Sequence variants of a nanobody designed against a Desulfovibrionaceae Hpt protein

The target was an Hpt protein from Desulfovibrionaceae: MGKRFQVIVDSMLEPVMDRYFEIRYEELEQMEQALVAGDAETIALLGHRLKGSGTSYGFVRLTELGAIIEAAGRDAELEQAREPLAEVRSYLDAVDVVFGEQG

The starting nanobody, numbered sequentially along its chain, was: EVQLVESGGGLVQPGGSLRLSCAASGRTSSIKAMAWYRQAPGKGRELVAGITTFDATDYADSVKGRFTISRDNAKNTLYLQMNSLRPEDTAVYYCVASLRYGVDALFNLSSDTTYWGQGTLVTVSS

The two are predicted to dock like this:
Amino acid sequence: MGKRFQVIVDSMLEPVMDRYFEIRYEELEQMEQALVAGDAETIALLGHRLKGSGTSYGFVRLTELGAIIEAAGRDAELEQAREPLAEVRSYLDAVDVVFGEQG
Amino acid sequence: EVQLVESGGGLVQPGGSLRLSCAASGRTSSIKAMAWYRQAPGKGRELVAGITTFDATDYADSVKGRFTISRDNAKNTLYLQMNSLRPEDTAVYYCVASLRYGVDALFNLSSDTTYWGQGTLVTVSS
């Protein structure tokens, strides 16, 4: 059994959570392809977006992973993004979202 | 508001296969994850496999490599392909739908966000 990730998210965000996850999975796939292709610019750009979106929704671990991935892309040290990207996928697959103001 | 109807259970010999189906109806757009649970005689209910609306999956260790959970693209039907069945797989299998995101929510079900089917019996015996 993997590490449990429960996050309380502002209930005002509930209507957009499906779209949030859609975008995160789409960009994760793009980052995984970019890692294989050696595309540091895409890694840096999408790592930056992951970091920002994590902060906006309160997904602190995604913010941390996004920062690591962004730095790996900016420094062209793409091997450093491999484990963080795998952890992003594991996190998105697992995270249990609870809305804070939902009765 | 969500209804779940299982089918496909039955009697099968060890080493055989079964395919379980679960048809979801009602407010299916609110479903974020689905699972198969099972309850063997004298035991509690346990998670067998789960899948999210983004196709993230997880499996109990005892069924990995033998069972495959899947959904059709319309998201109204959940499947469990059970191969290489063993006597210890004998149980009532339940379809479960969750309104919460993530496979981790399927391990700690809350009654107000969870819907259960009636169950279908699978018996693996020679």

All structures and effects on binding were predicted computationally, and none was measured.

In step 1, the binder's CDR2 received F54->R, and predicted affinity fell sharply. F54 had rested against F21, E22 and Y25 on a target helix, whereas the arginine variant could not be placed reliably on the target. This largely aromatic patch probably suits a flat, nonpolar ring better than a flexible, charged side chain. The starting design remained the parent sequence, on which the next change was made.

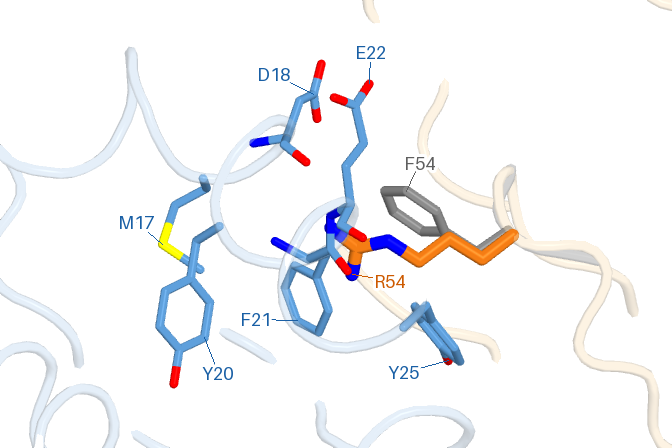
Binder change F54->R is overlaid on the earlier design's pose near target F21, E22 and Y25, with the old side chain in gray, the new one in orange and target residues in blue. Dashes in these pictures mark polar contacts in a single prediction; only those that persist from model to model count as bonds in the text.

Step 2, T53->K in CDR2, was computed to be favorable. The threonine had made no consistent contact with the target, while the lysine lay against target D18 and formed a salt bridge with it. Its length and positive charge presumably let it reach an acidic residue that was already paired with binder K32. Elsewhere, binder L47 gained contact with target M1, and binder D104 with target R4. K53 became part of the parent sequence.

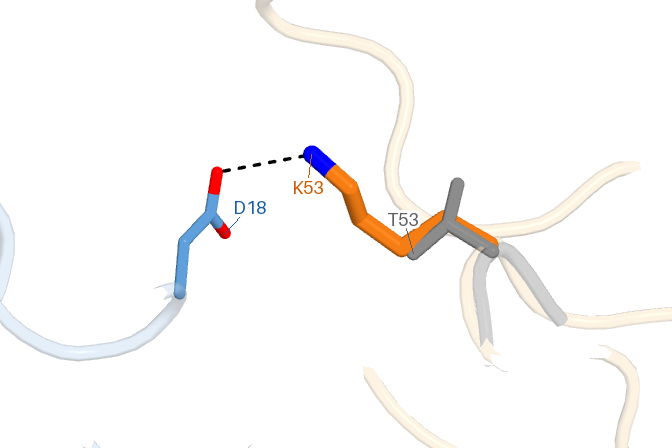
Binder change T53->K is shown with target D18.

Step 3 introduced T52->R at the adjacent CDR2 position, and predicted affinity decreased greatly. T52 had only grazed target D93, and with arginine no dependable binding mode emerged. Although a nearby aspartate could in principle pair with arginine, there may have been too little room for so long a side chain. T52 was retained.

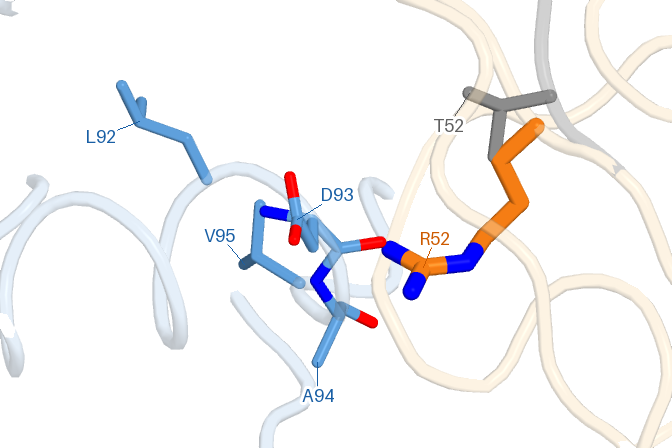
Binder change T52->R is overlaid on the earlier pose beside target L92, D93, A94 and V95.

In step 4, the CDR3 change V103->W was computed to be strongly unfavorable. The valine had sat against target A94 while its backbone hydrogen-bonded to that of target D93. The tryptophan variant had no well-defined position on the target. A backbone hydrogen bond requires the chains to approach closely, which the bulky indole may have prevented. The parent sequence kept V103.

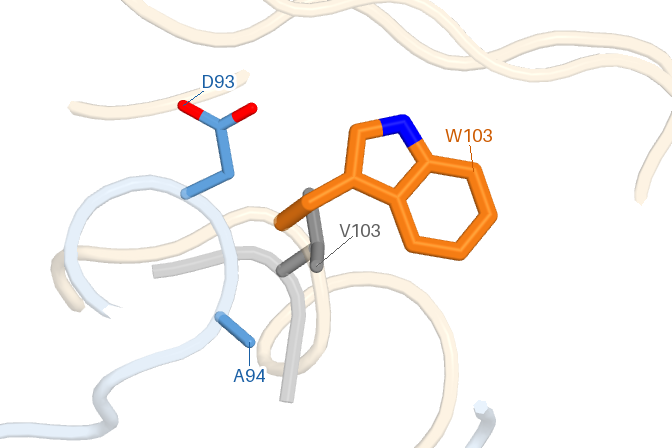
Binder change V103->W is shown with target D93 and A94.

With Y101->A in CDR3, step 5 produced a large fall in predicted affinity. The tyrosine had contacted M17, D18 and F21 on the target's helical surface and V97 and F99 on its strand, and had hydrogen-bonded to both the side chain and the backbone of D18. No reliable complex was obtained with alanine, whose methyl group could presumably neither fill this space nor replace the polar bonds. The change was discarded.

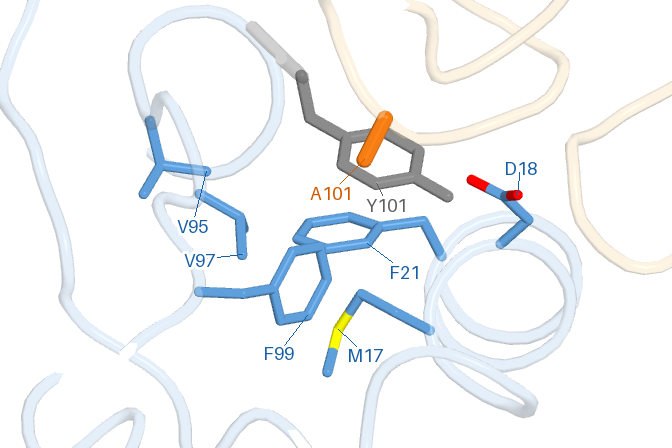
Binder change Y101->A is shown among target M17, D18, F21, V97 and F99.

Step 6 tested R100->E in CDR3, which lowered predicted affinity steeply. R100 had formed a salt bridge with D96 on the target strand, and the placement of the glutamate variant was uncertain. Reversing the charge would be expected to turn that attraction into repulsion. R100 stayed in the parent sequence.

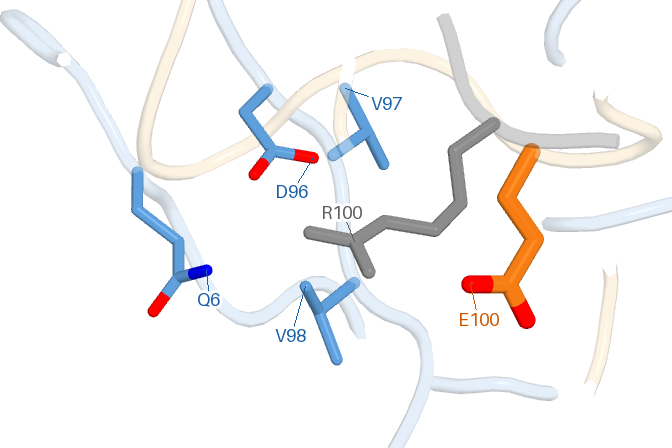
Binder change R100->E is overlaid on the earlier pose near target Q6, D96, V97 and V98.

Step 7, D104->N in CDR3, left predicted affinity about the same. The aspartate had contacted target K3, R4 and A94, hydrogen-bonded to the backbone of R4 and F5, and made a backbone-to-backbone hydrogen bond with A94. The asparagine kept only the packing against A94. The contacts did not explain why these losses cost so little. The change was not adopted at this step.

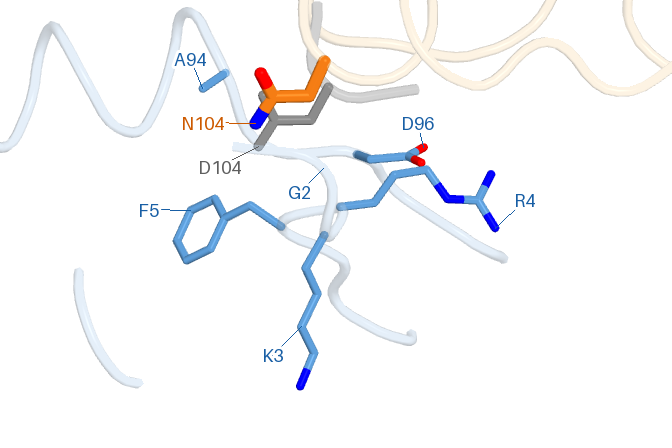
Binder change D104->N is shown with target K3, R4, F5, A94 and D96.

In step 8, Y59->L in CDR2 was computed to be roughly neutral. The tyrosine had brushed target M1, whereas the leucine made no persistent contact, and binder L47 also lost its contact with M1. These interactions with the target's first residue therefore appeared to contribute little. The parent sequence was unchanged.

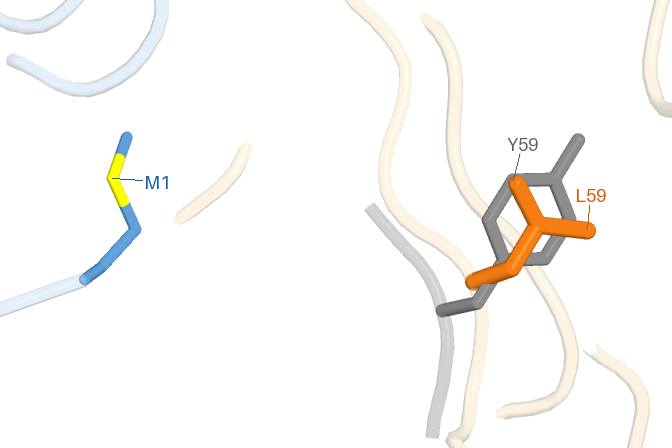
Binder change Y59->L is shown beside target M1.

Step 9 made the CDR3 change Y101->W, and predicted affinity fell markedly. Tryptophan still lay against target M17, D18, F21 and V97, but it lacked the tyrosine's contact with F99 and its hydrogen bonds to the side chain and backbone of D18. Together with the alanine variant, this suggested that aromatic bulk was not enough, and that the site favored the shape and hydroxyl group of tyrosine. Y101 was kept.

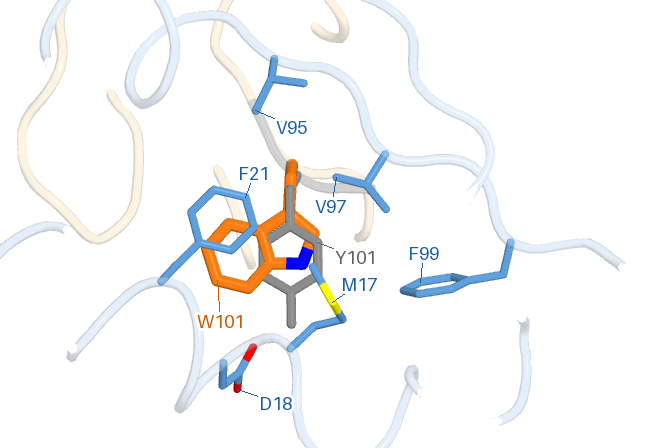
Binder change Y101->W is shown among target M17, D18, F21, V97 and F99.

In step 10, CDR3 received F107->Y, and predicted affinity rose. The phenylalanine had contacted target M1 and G2, while the tyrosine touched only M1, and the contact between binder L47 and M1 was lost. A hydroxyl group might suit a partly exposed position near the target's N-terminus, but no new hydrogen bond appeared, and the contacts did not account for the gain. Y107 joined K53 in the parent sequence.

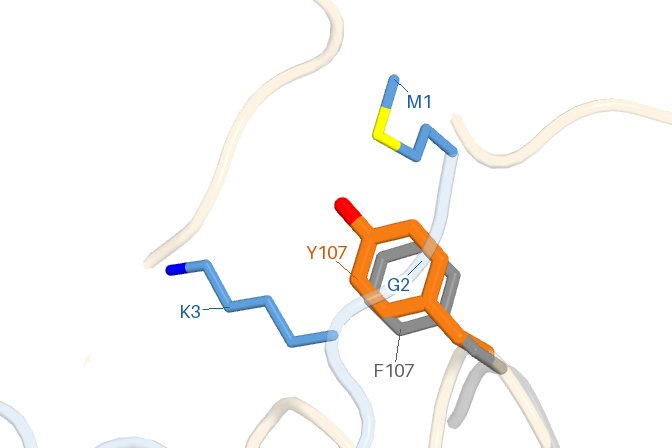
Binder change F107->Y is shown with target M1, G2 and K3.

Step 11, N108->Y in CDR3, decreased predicted affinity. The asparagine had been in marginal contact with target K3 and D96. The tyrosine settled against K3, but binder D104 lost its backbone hydrogen bond to target A94. Accommodating the larger ring may have shifted the neighboring part of the loop. The change was not carried forward.

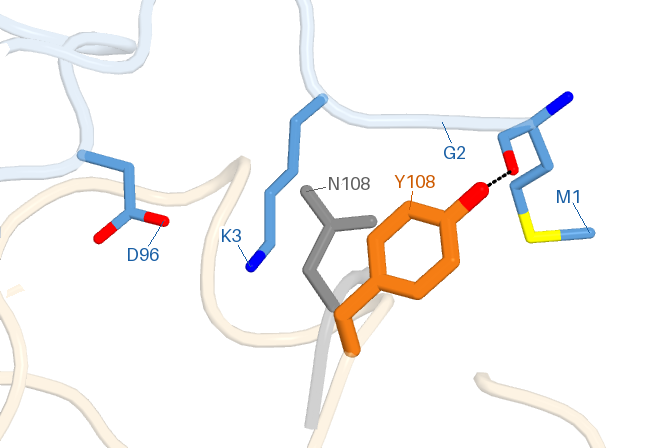
Binder change N108->Y is shown with target M1, G2, K3 and D96.

In step 12, the CDR2 change F54->S was computed to be highly unfavorable. In this parent sequence the phenylalanine had covered target D18, F21, E22 and Y25, and the serine variant yielded no trustworthy arrangement of the two proteins. Since a small polar residue and a long charged one both fared poorly, loss of the ring's packing against the helix was the likely common cause. F54 was retained.

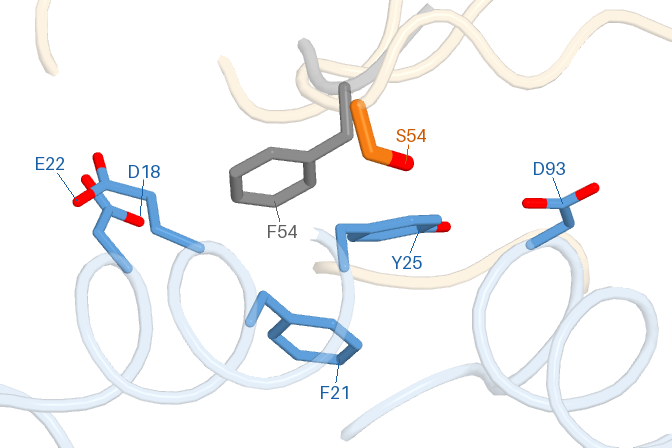
Binder change F54->S is overlaid on the earlier pose near target D18, F21, E22 and Y25.

Step 13 introduced R100->F in CDR3, with a large decrease in predicted affinity. Phenylalanine could not reproduce the arginine's salt bridge to target D96, and the variant was not placed with any certainty. Read alongside the glutamate result, this implied that avoiding repulsion was insufficient and that the positive charge itself mattered. The parent sequence again kept R100.

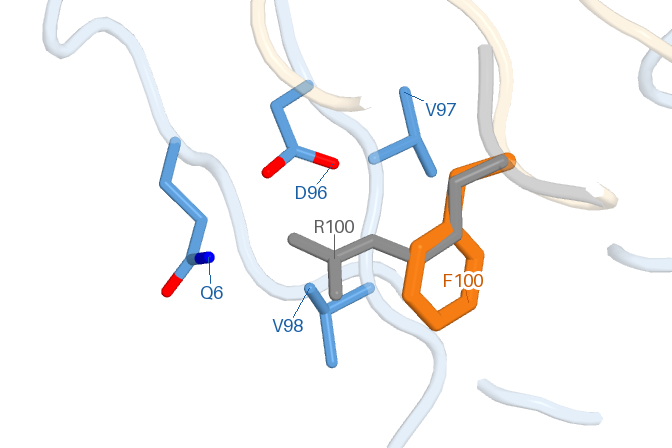
Binder change R100->F is overlaid on the earlier pose near target Q6, D96, V97 and V98.

After A105->R in CDR3 at step 14, predicted affinity dropped sharply. The alanine had been tucked against target D96, whereas arginine gave no convincing complex. The site may have been too tight for arginine despite its complementary charge, and D96 already had a partner in binder R100. The change was discarded.

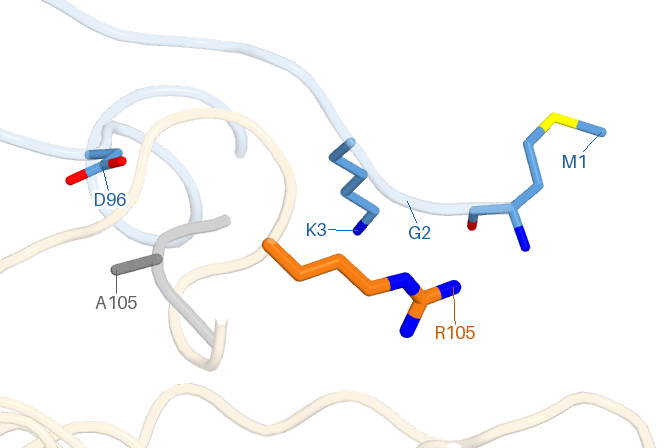
Binder change A105->R is overlaid on the earlier pose beside target M1, G2, K3 and D96.

Step 15, D58->W in CDR2, was computed to be unfavorable. Neither residue made a stable contact with the target, so direct interactions offered no explanation. An effect on loop conformation or longer-range electrostatics was possible. D58 remained in the parent sequence.

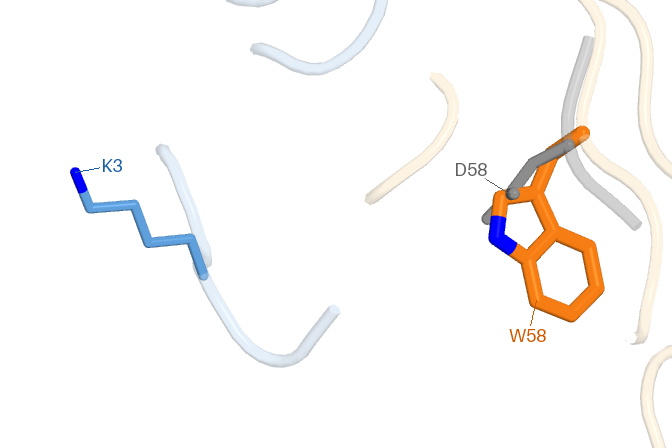
Binder change D58->W is shown with target K3.

Step 16 applied D104->N to the CDR3 that now carried Y107, and predicted affinity increased. The aspartate had contacted target K3 and A94 and hydrogen-bonded to the backbone of R4, F5 and A94. The asparagine lay against R4, A94 and D96, kept the bonds to F5 and A94, and made a further bond to the A94 backbone. Binder N108 took over hydrogen bonding to the R4 backbone and also bonded to target D96, while binder R100 gained contact with target V98. Packing was lost between binder K53, V103 and Y107 and target D18, A94 and M1, respectively.

A neutral amide, which can donate hydrogen bonds, plausibly suited the surroundings of target A94 and D96 better than a carboxylate. However, the same change had been neutral in step 7, when the parent sequence differed only in having F107, so the benefit appeared to depend on the rest of the loop. N104 was carried forward.

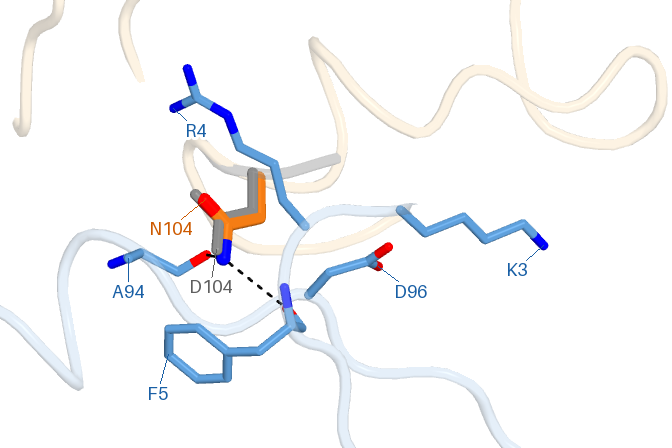
Binder change D104->N is shown among target K3, R4, F5, A94 and D96.

In step 17, N108->Y was made in this updated CDR3, and predicted affinity fell steeply. N108 had contacted target K3 and R4 and hydrogen-bonded to D96 and the R4 backbone, whereas tyrosine only rested against M1 and R4. Binder N104 lost its bond to target F5 and its backbone-to-backbone bond with A94. Binder R100 left target V98 and came near the similarly charged R4, although binder K53 regained its packing on target D18. The penalty probably exceeded that of step 11 because there was now a hydrogen-bond network to disrupt. N108 was retained.

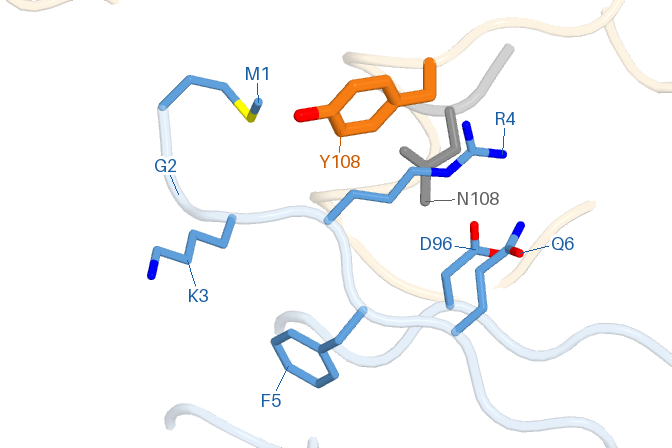
Binder change N108->Y is shown with target M1, K3, R4, F5 and D96.

Step 18, N108->D in CDR3, was computed to be strongly unfavorable. The aspartate lost the asparagine's packing and hydrogen bonds and placed a negative charge near target D96. Binder R100 lost contact with target V98 and binder N104 lost its bond to target F5, while binder V103 regained contact with target A94. Because aspartate and asparagine are similar in size, repulsion and the missing hydrogen-bond donor were the likely causes. The change was not adopted.

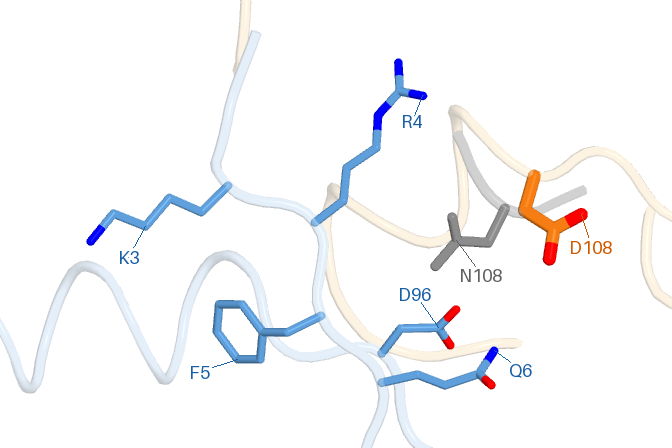
Binder change N108->D is shown with target K3, R4, F5, Q6 and D96.

The best design was that of step 16, T53->K + D104->N + F107->Y, which had a confidently modelled interface and ranked far above the start in predicted affinity. Its sequence was: EVQLVESGGGLVQPGGSLRLSCAASGRTSSIKAMAWYRQAPGKGRELVAGITKFDATDYADSVKGRFTISRDNAKNTLYLQMNSLRPEDTAVYYCVASLRYGVNALYNLSSDTTYWGQGTLVTVSS

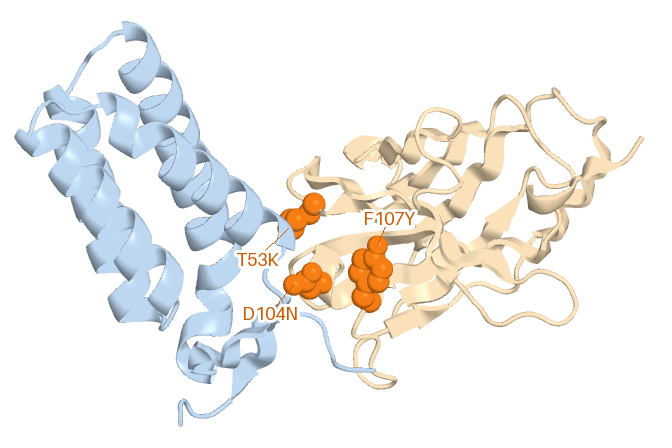
The whole final complex is shown with the target in pale blue, the binder in pale orange and the side chains changed by T53->K + D104->N + F107->Y as orange spheres.

Overall, the predictions favored a binder that met the target's helical surface around F21 with phenylalanine at binder position 54 and tyrosine at 101, the latter also reaching the target strand and hydrogen-bonding to D18. They favored positive partners for the target's aspartates, with binder K32 and K53 at D18 and binder R100 at D96. Along target D93 to D96 and the N-terminal segment, they favored compact side chains at binder positions 103 and 105 and neutral, hydrogen-bonding amides at 104 and 108, with the advantage of N104 seen only alongside Y107. They disfavored replacing binder F54, R100 or Y101, adding bulk at 52, 58, 103, 105 or 108, and placing an acidic residue near target D96 from position 100 or 108.